# Designing an antibody Fv against Clostridium YukD

The target is the WXG100 protein secretion system (Wss) protein YukD, from Clostridium.

Target sequence: MNIRVTLDISTYKKGIIDIEVNVDQIIDECLRIVDENLNLNLKLKEINYCKSKRENRIISNYGSFKENNIYTGDILEFI

Starting Fv, numbered sequentially along each chain: VH: QITLKESGPTLVKPTQTLTLTCTFSGFSLSTSSARASWIRQPPGKALEWLASIYSSDRKYYNPSLKSRLTVTKDTSKNQVVLTMTNMDPVDTATYYCARLTLAYFDYWGQGTLVTVSS VL: DIQMTQSPSSLSTSVGDRVTITCRASQDIFTFLAWYQQKPGKAPKLLIYDATKLQSGVASRFSGSGSGTDFTFTISSLQPEDVATYFCQQGLIYPLTFGQGTKLEIK

This is the structural model for those sequences.
Amino acid sequence: MNIRVTLDISTYKKGIIDIEVNVDQIIDECLRIVDENLNLNLKLKEINYCKSKRENRIISNYGSFKENNIYTGDILEFI
Amino acid sequence: QITLKESGPTLVKPTQTLTLTCTFSGFSLSTSSARASWIRQPPGKALEWLASIYSSDRKYYNPSLKSRLTVTKDTSKNQVVLTMTNMDPVDTATYYCARLTLAYFDYWGQGTLVTVSS
Amino acid sequence: DIQMTQSPSSLSTSVGDRVTITCRASQDIFTFLAWYQQKPGKAPKLLIYDATKLQSGVASRFSGSGSGTDFTFTISSLQPEDVATYFCQQGLIYPLTFGQGTKLEIK
Repeated sequence: MNIRVTLDISTYKKGIIDIEVNVDQIIDECLRIVDENLNLNLKLKEINYCKSKRENRIISNYGSFKENNIYTGDILEFI
Repeated sequence: QITLKESGPTLVKPTQTLTLTCTFSGFSLSTSSARASWIRQPPGKALEWLASIYSSDRKYYNPSLKSRLTVTKDTSKNQVVLTMTNMDPVDTATYYCARLTLAYFDYWGQGTLVTVSS
Repeated sequence: DIQMTQSPSSLSTSVGDRVTITCRASQDIFTFLAWYQQKPGKAPKLLIYDATKLQSGVASRFSGSGSGTDFTFTISSLQPEDVATYFCQQGLIYPLTFGQGTKLEIK
């Protein structure tokens, strides 16, 4: 099942990016793919979690979207 | 029913290389969320995480042991393999494989005791 | 690296008693904490994940609470089959780390 979410990387001055992902994908791996494709030069080892703005809670980047109960329309703020 | 089983030698000599295999049943390592780990427990001591491998082939190693560890997978055999070089008597432990969900170990193999001695 | 410190190291109590075990993380791990039970000669079994969530098939007498750096594991009424070592594990960052364990016995 695919969902459409927003990656908010504005804390790292890299903008806000809408993506379509499969719910079984790992959030950290998705962030890596975005980093590589857009040449963002993120320090990925320092980015271990994000915040769901819809639910105001911390999300593990080492889990999948499904495992973290992330739905279409969520905004994930990387901090 | 998801099960994991460790296989490999139970006795190795100091300086030898240990190779352990974990075979998954009831769950496919080809699944995009599949993640497996190796954990050890010296007799009477705490658990120590060794390595994790993700479906993407992304690997994480315990920094204190990184130079001695290699984890690989063979999705066609539904197996994960740990290699640990230059074994020493202090490495005597029960070695477990486990499935990682989020960052927690929800299924464990029964473990295999590896004794390192002359 | 995040160090996990459990208290007490061992505990001896009676059937029917309430058991409390604590775990402290060396830094904020939010709710990324699991509790495991390990019976003698057996592999660990996941009981609690995300600090408070009961794993499927686990008895309701087991519970977890806390967030941040201080976490508590509780058995509401100790049963004979609960003789085991219990330990916590943080799941926020690599390396994943475990507490040293709490050995629970019945006196």

All structures and outcomes here are computed predictions, not measurements, and real binding may differ.

## The CDR-H2 and CDR-L1 loops

Problem: What is heavy-chain D57Y, in CDR-H2, likely to do to binding?

Solution: Likely nothing. Asp57 has no stable contact, and the tyrosine only grazes target Arg32. Heavy-chain Ser56 loses its hydrogen bond to target Glu29 while heavy-chain Arg58 gains a salt bridge to target Asp28, changes that may cancel. The starting design remains the parent, the best design so far.

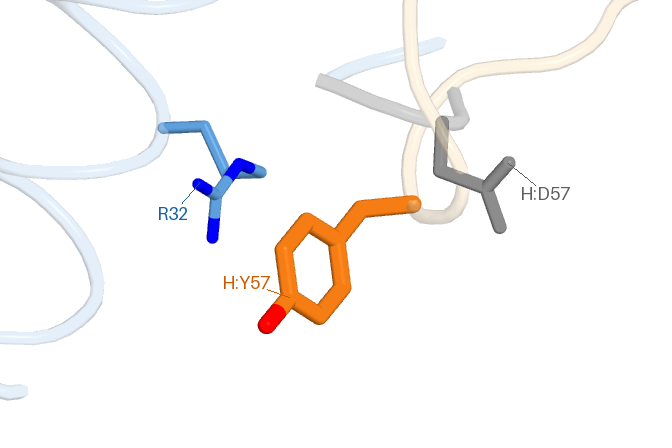
Heavy-chain D57Y near target Arg32, with the parent laid onto the variant's pose, the old side chain gray, the new one orange and the target's residue blue. Here and below, any dashes link polar atoms that lie close in one sampled model; the description keeps to bonds found in a majority of the models.

Problem: Is light-chain F32Y, in CDR-L1, a gain, a loss or neutral for binding?

Solution: A predicted loss. Phe32 rests against target Ile58, Ile59 and Ser60. Tyrosine keeps that packing and adds hydrogen bonds to the backbone of Ile58 and Ser60, while several heavy-chain contacts shift. Burying the hydroxyl may cost more than those bonds repay, and Phe32 stays.

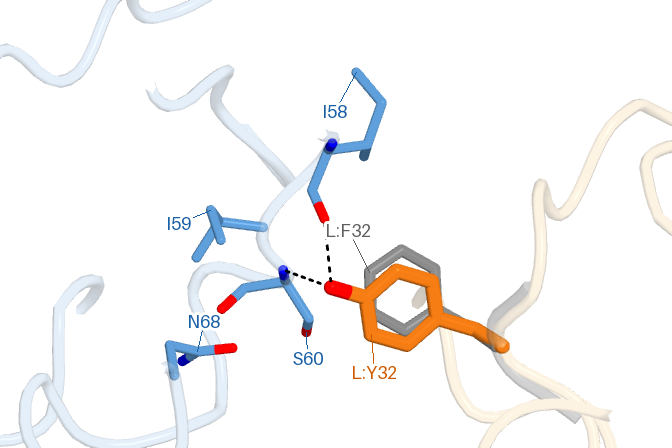
Light-chain F32Y with target Ile58, Ile59, Ser60 and Asn68.

## The CDR3 loops

Problem: How does light-chain I93H, in CDR-L3, fare compared with the parent?

Solution: It is predicted to fare better, and becomes the parent. Isoleucine lies against target Asn48, and histidine keeps that contact while adding a hydrogen bond. Light-chain Phe32 also gains contact with target Tyr49. Histidine may fit beside Asn48 better than isoleucine, though the new bond need not be the reason.

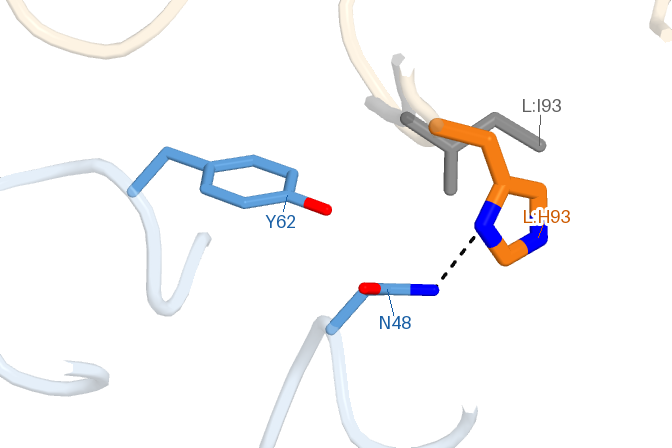
Light-chain I93H with target Asn48 and Tyr62.

Problem: Could heavy-chain L102P, in CDR-H3, cost the binder some of its grip?

Solution: No, the modelled grip tightens, and the substitution is carried forward. Leu102 touches target Glu67 and hydrogen-bonds to it through the backbone. Proline, which has no backbone NH, gives up both contacts and sits against target Gly63. Heavy-chain Tyr60 also regains packing on target Tyr62 that was lost with I93H. A closer fit around Gly63 may outweigh the missing bond.

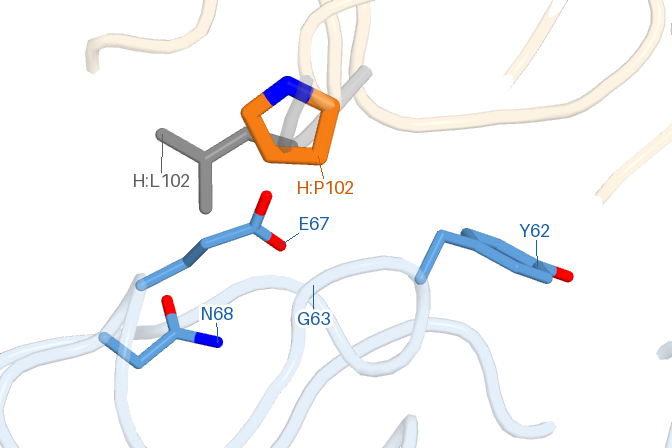
Heavy-chain L102P with target Tyr62, Gly63, Glu67 and Asn68.

## Loops around the target's helix and strands

Problem: Is complex formation favoured or disfavoured by heavy-chain D57Y in this new parent?

Solution: Disfavoured in the prediction, so Asp57 stays. Where the aspartate makes no lasting contact, tyrosine merely brushes target Glu29. Heavy-chain Ser56 again loses its bond to Glu29, this time with no new salt bridge that might compensate.

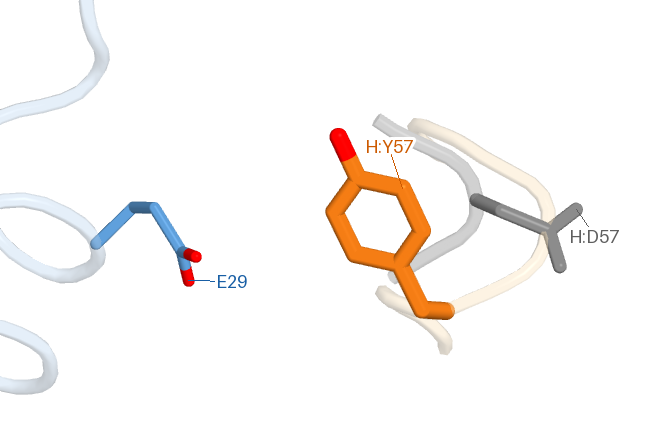
Heavy-chain D57Y with target Glu29.

Problem: What is heavy-chain S33K, in CDR-H1, likely to do to binding?

Solution: Likely diminish it greatly, so Ser33 stays. The serine lightly touches target Glu67. The lysine variant cannot be placed reliably on the target, so its contacts offer no explanation. A long side chain may lack room here, even with an opposite charge nearby.

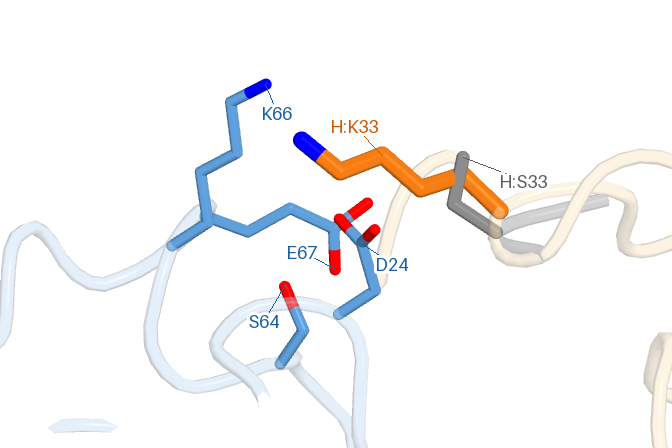
Heavy-chain S33K laid onto the parent's pose, with target Asp24, Ser64, Lys66 and Glu67.

Problem: Does light-chain F30M, in CDR-L1, count as a gain, a loss or neutral?

Solution: A large predicted loss, and Phe30 is retained. Its ring lies against target Tyr49 and Ile58, whereas the methionine variant has no dependable binding arrangement. A flexible chain, though hydrophobic, may be a poor replacement for a flat ring on this strand surface.

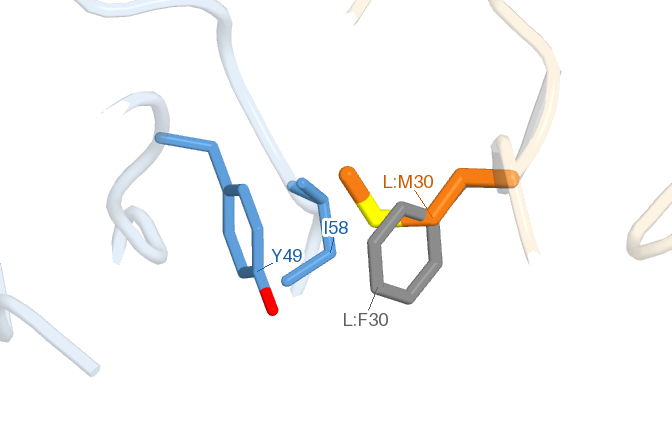
Light-chain F30M laid onto the parent's pose, with target Tyr49 and Ile58.

Problem: How does light-chain H93V compare with the parent?

Solution: It is expected to fare better, and becomes the parent. Valine keeps histidine's packing against target Asn48 but loses the hydrogen bond, so that bond appears dispensable. Since valine surpasses histidine, which surpassed isoleucine, compact shape may matter more than polarity. The contacts alone do not explain the order.

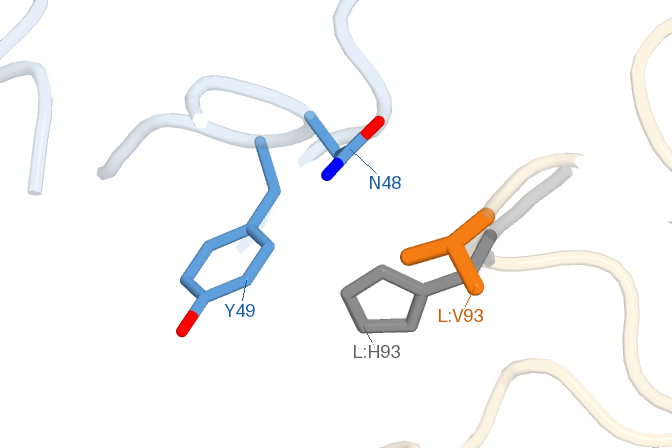
Light-chain H93V with target Asn48 and Tyr49.

## CDR-H2 and the acidic helix

Problem: Could heavy-chain S56A cost the binder some of its grip?

Solution: Yes, the predicted grip loosens sharply, so Ser56 stays. Its hydroxyl hydrogen-bonds to target Glu29, while alanine lacks that group and holds no contact. Heavy-chain Arg58 gains contacts with target Asp28 and Glu29, including a salt bridge to the former, but these apparently cannot replace the bond.

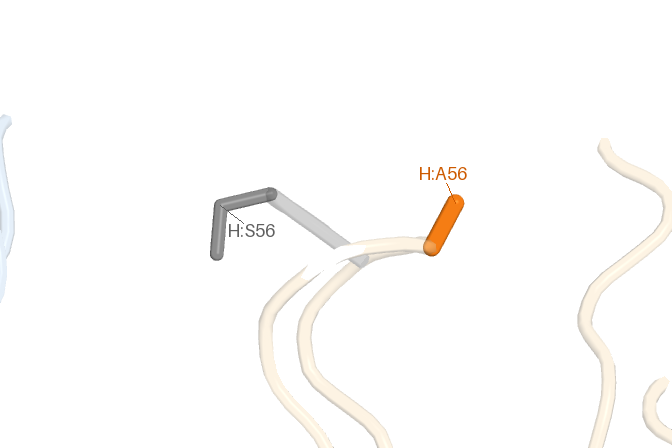
Heavy-chain S56A, with the parent laid onto the variant's pose.

Problem: With light-chain Val93 in place, does heavy-chain D57Y favour or disfavour complex formation?

Solution: It is computed to disfavour it strongly, and is not kept. Neither residue at position 57 holds a target contact, yet the bond from heavy-chain Ser56 to target Glu29 disappears again. Asp57 may help position its neighbour. That bond is lost in all three backgrounds, however, so it does not explain why the outcomes differ.

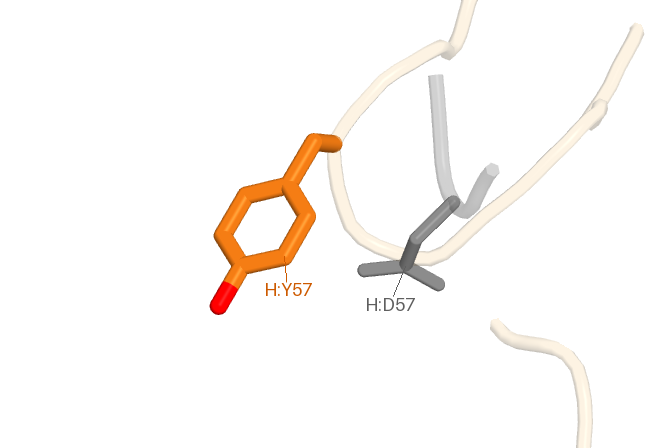
Close-up of heavy-chain D57Y.

Problem: What is heavy-chain Y60L likely to do to binding?

Solution: Likely diminish it, leaving the parent unchanged. Tyr60 hydrogen-bonds to target Asp28 and leans on target Tyr62. Leucine does neither, presumably because it is shorter and has no hydroxyl.

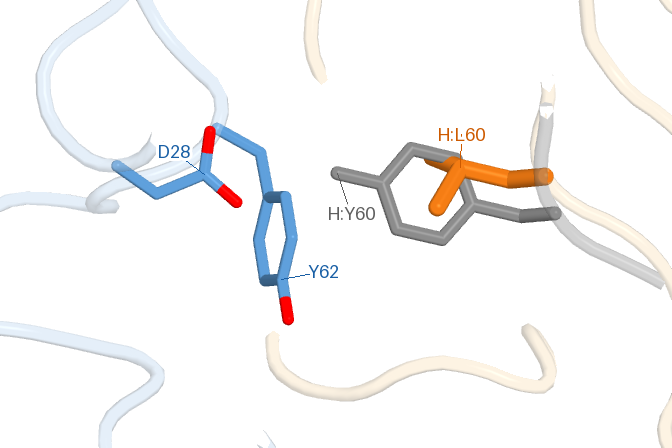
Heavy-chain Y60L with target Asp28 and Tyr62.

## Target Tyr62 and the surrounding binder loops

Problem: Is light-chain Y94F, in CDR-L3, a gain, a loss or neutral?

Solution: A predicted loss, so Tyr94 stays. Both rings pack against target Tyr62. The hydroxyl seems to matter, but no contact with the target shows why.

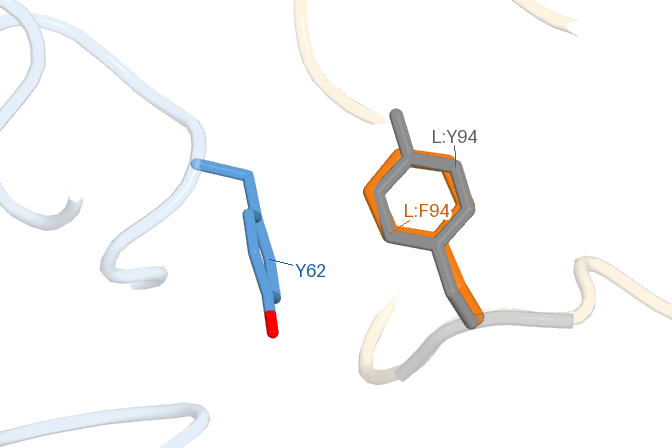
Light-chain Y94F with target Tyr62.

Problem: How does light-chain Y94N fare relative to the parent?

Solution: It is predicted to fare worse and is set aside. Asparagine only skims target Tyr62, where tyrosine packs against it. Taken with Y94F, this suggests that neither a ring nor a polar group is enough alone.

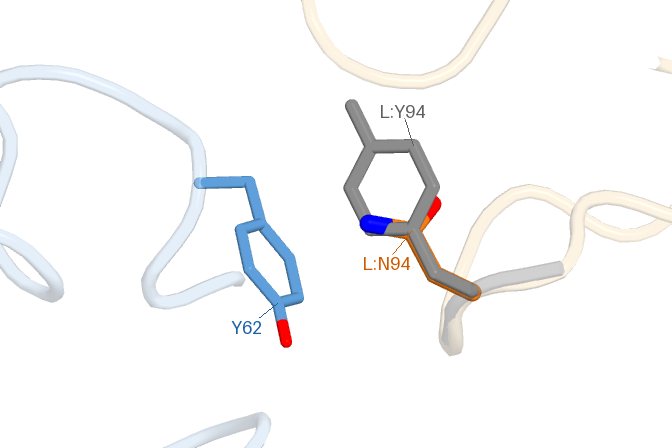
Light-chain Y94N with target Tyr62.

Problem: Could heavy-chain A36G, in CDR-H1, cost the binder some of its grip?

Solution: No, the modelled grip stays about as before, and the parent keeps Ala36. Neither residue has a stable target contact, which may be why removing the methyl group matters little.

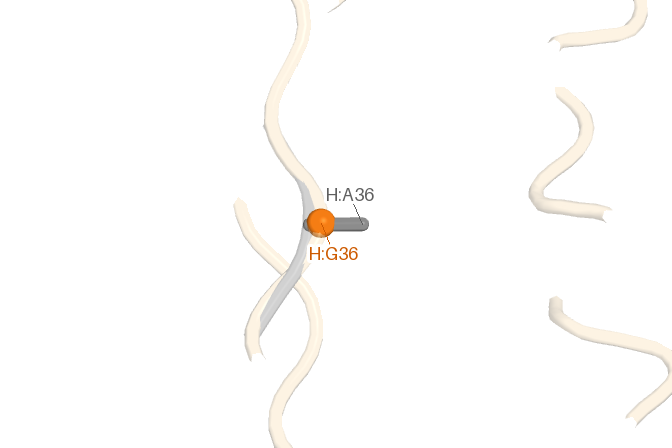
Close-up of heavy-chain A36G.

Problem: Is complex formation favoured or disfavoured by heavy-chain Y60R?

Solution: It is predicted to be disfavoured, so Tyr60 stays. Arginine trades the hydrogen bond to target Asp28 for a salt bridge and still contacts target Tyr62. Those contacts do not explain the drop, but since leucine also falls short, the site may prefer a rigid ring with a polar tip.

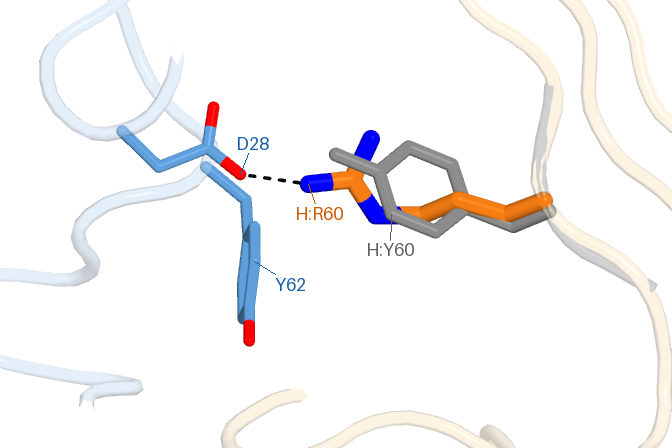
Heavy-chain Y60R with target Asp28 and Tyr62.

Problem: What is heavy-chain P102Y likely to do to binding?

Solution: Likely little or nothing, and Pro102 remains. Tyrosine keeps proline's contact with target Gly63, also reaches target Ser60, Glu67 and Asn68, and hydrogen-bonds to Asn68 and the Ser60 backbone. The added contacts may be offset by the loss of proline's rigidity.

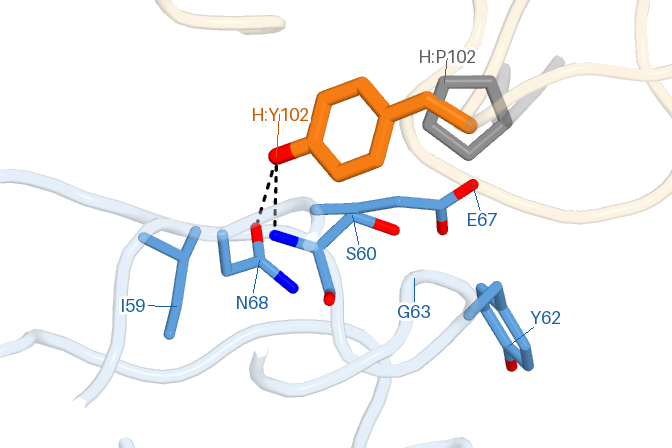
Heavy-chain P102Y with target Ile59, Ser60, Tyr62, Gly63, Glu67 and Asn68.

Problem: Should light-chain F32L be labelled a gain, a loss or neutral?

Solution: A large predicted loss, so Phe32 stays. Phenylalanine spans target Ile58, Ile59 and Ser60, while leucine reaches only Ser60. Together with F32Y, this suggests that the strand suits a broad ring without a hydroxyl.

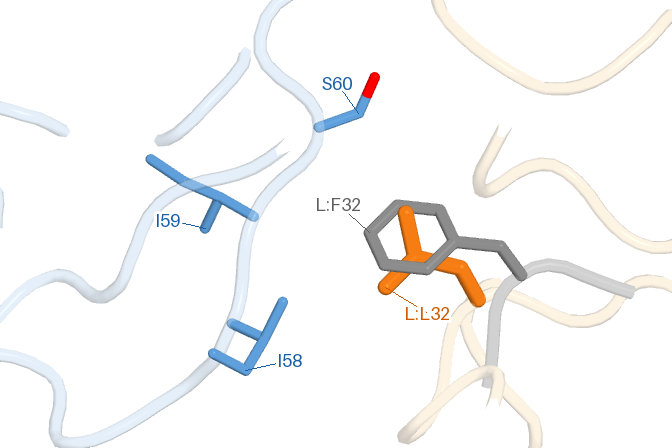
Light-chain F32L with target Ile58, Ile59 and Ser60.

## The whole interface

The best design carries heavy-chain L102P and light-chain I93V, the latter reached through histidine. It is predicted to bind far better than the starting design, with a confidently modelled interface.

Final Fv: VH: QITLKESGPTLVKPTQTLTLTCTFSGFSLSTSSARASWIRQPPGKALEWLASIYSSDRKYYNPSLKSRLTVTKDTSKNQVVLTMTNMDPVDTATYYCARLTPAYFDYWGQGTLVTVSS VL: DIQMTQSPSSLSTSVGDRVTITCRASQDIFTFLAWYQQKPGKAPKLLIYDATKLQSGVASRFSGSGSGTDFTFTISSLQPEDVATYFCQQGLVYPLTFGQGTKLEIK

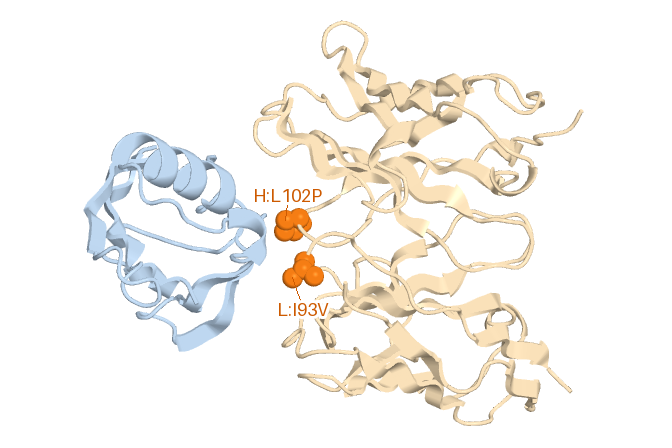
The final complex, with the target pale blue, the binder pale orange and the side chains that differ from the start as orange spheres.

On the light chain, the predictions favour phenylalanines at 30 and 32 to cover target Tyr49 and the strand from Ile58 to Ser60. They also favour a compact valine at 93 against target Asn48 and tyrosine at 94 against target Tyr62.

On the heavy chain, they favour hydroxyl-bearing residues facing the acidic helix: Ser56 for target Glu29, and Tyr60 for target Asp28 and nearby Tyr62. Heavy-chain position 102 does about equally well with proline or tyrosine, both of which meet target Gly63. Heavy-chain Arg35 bonds to target Glu67 and the Tyr62 backbone, though no variant tests its importance.

The predictions argue against replacing the interface rings with non-aromatic side chains, adding a hydroxyl at light-chain 32 or removing one at light-chain 94 or heavy-chain 56. They also disfavour lysine at heavy-chain 33 and, in the improved designs, tyrosine at heavy-chain 57. An extra hydrogen bond or salt bridge does not by itself mean tighter predicted binding to this target.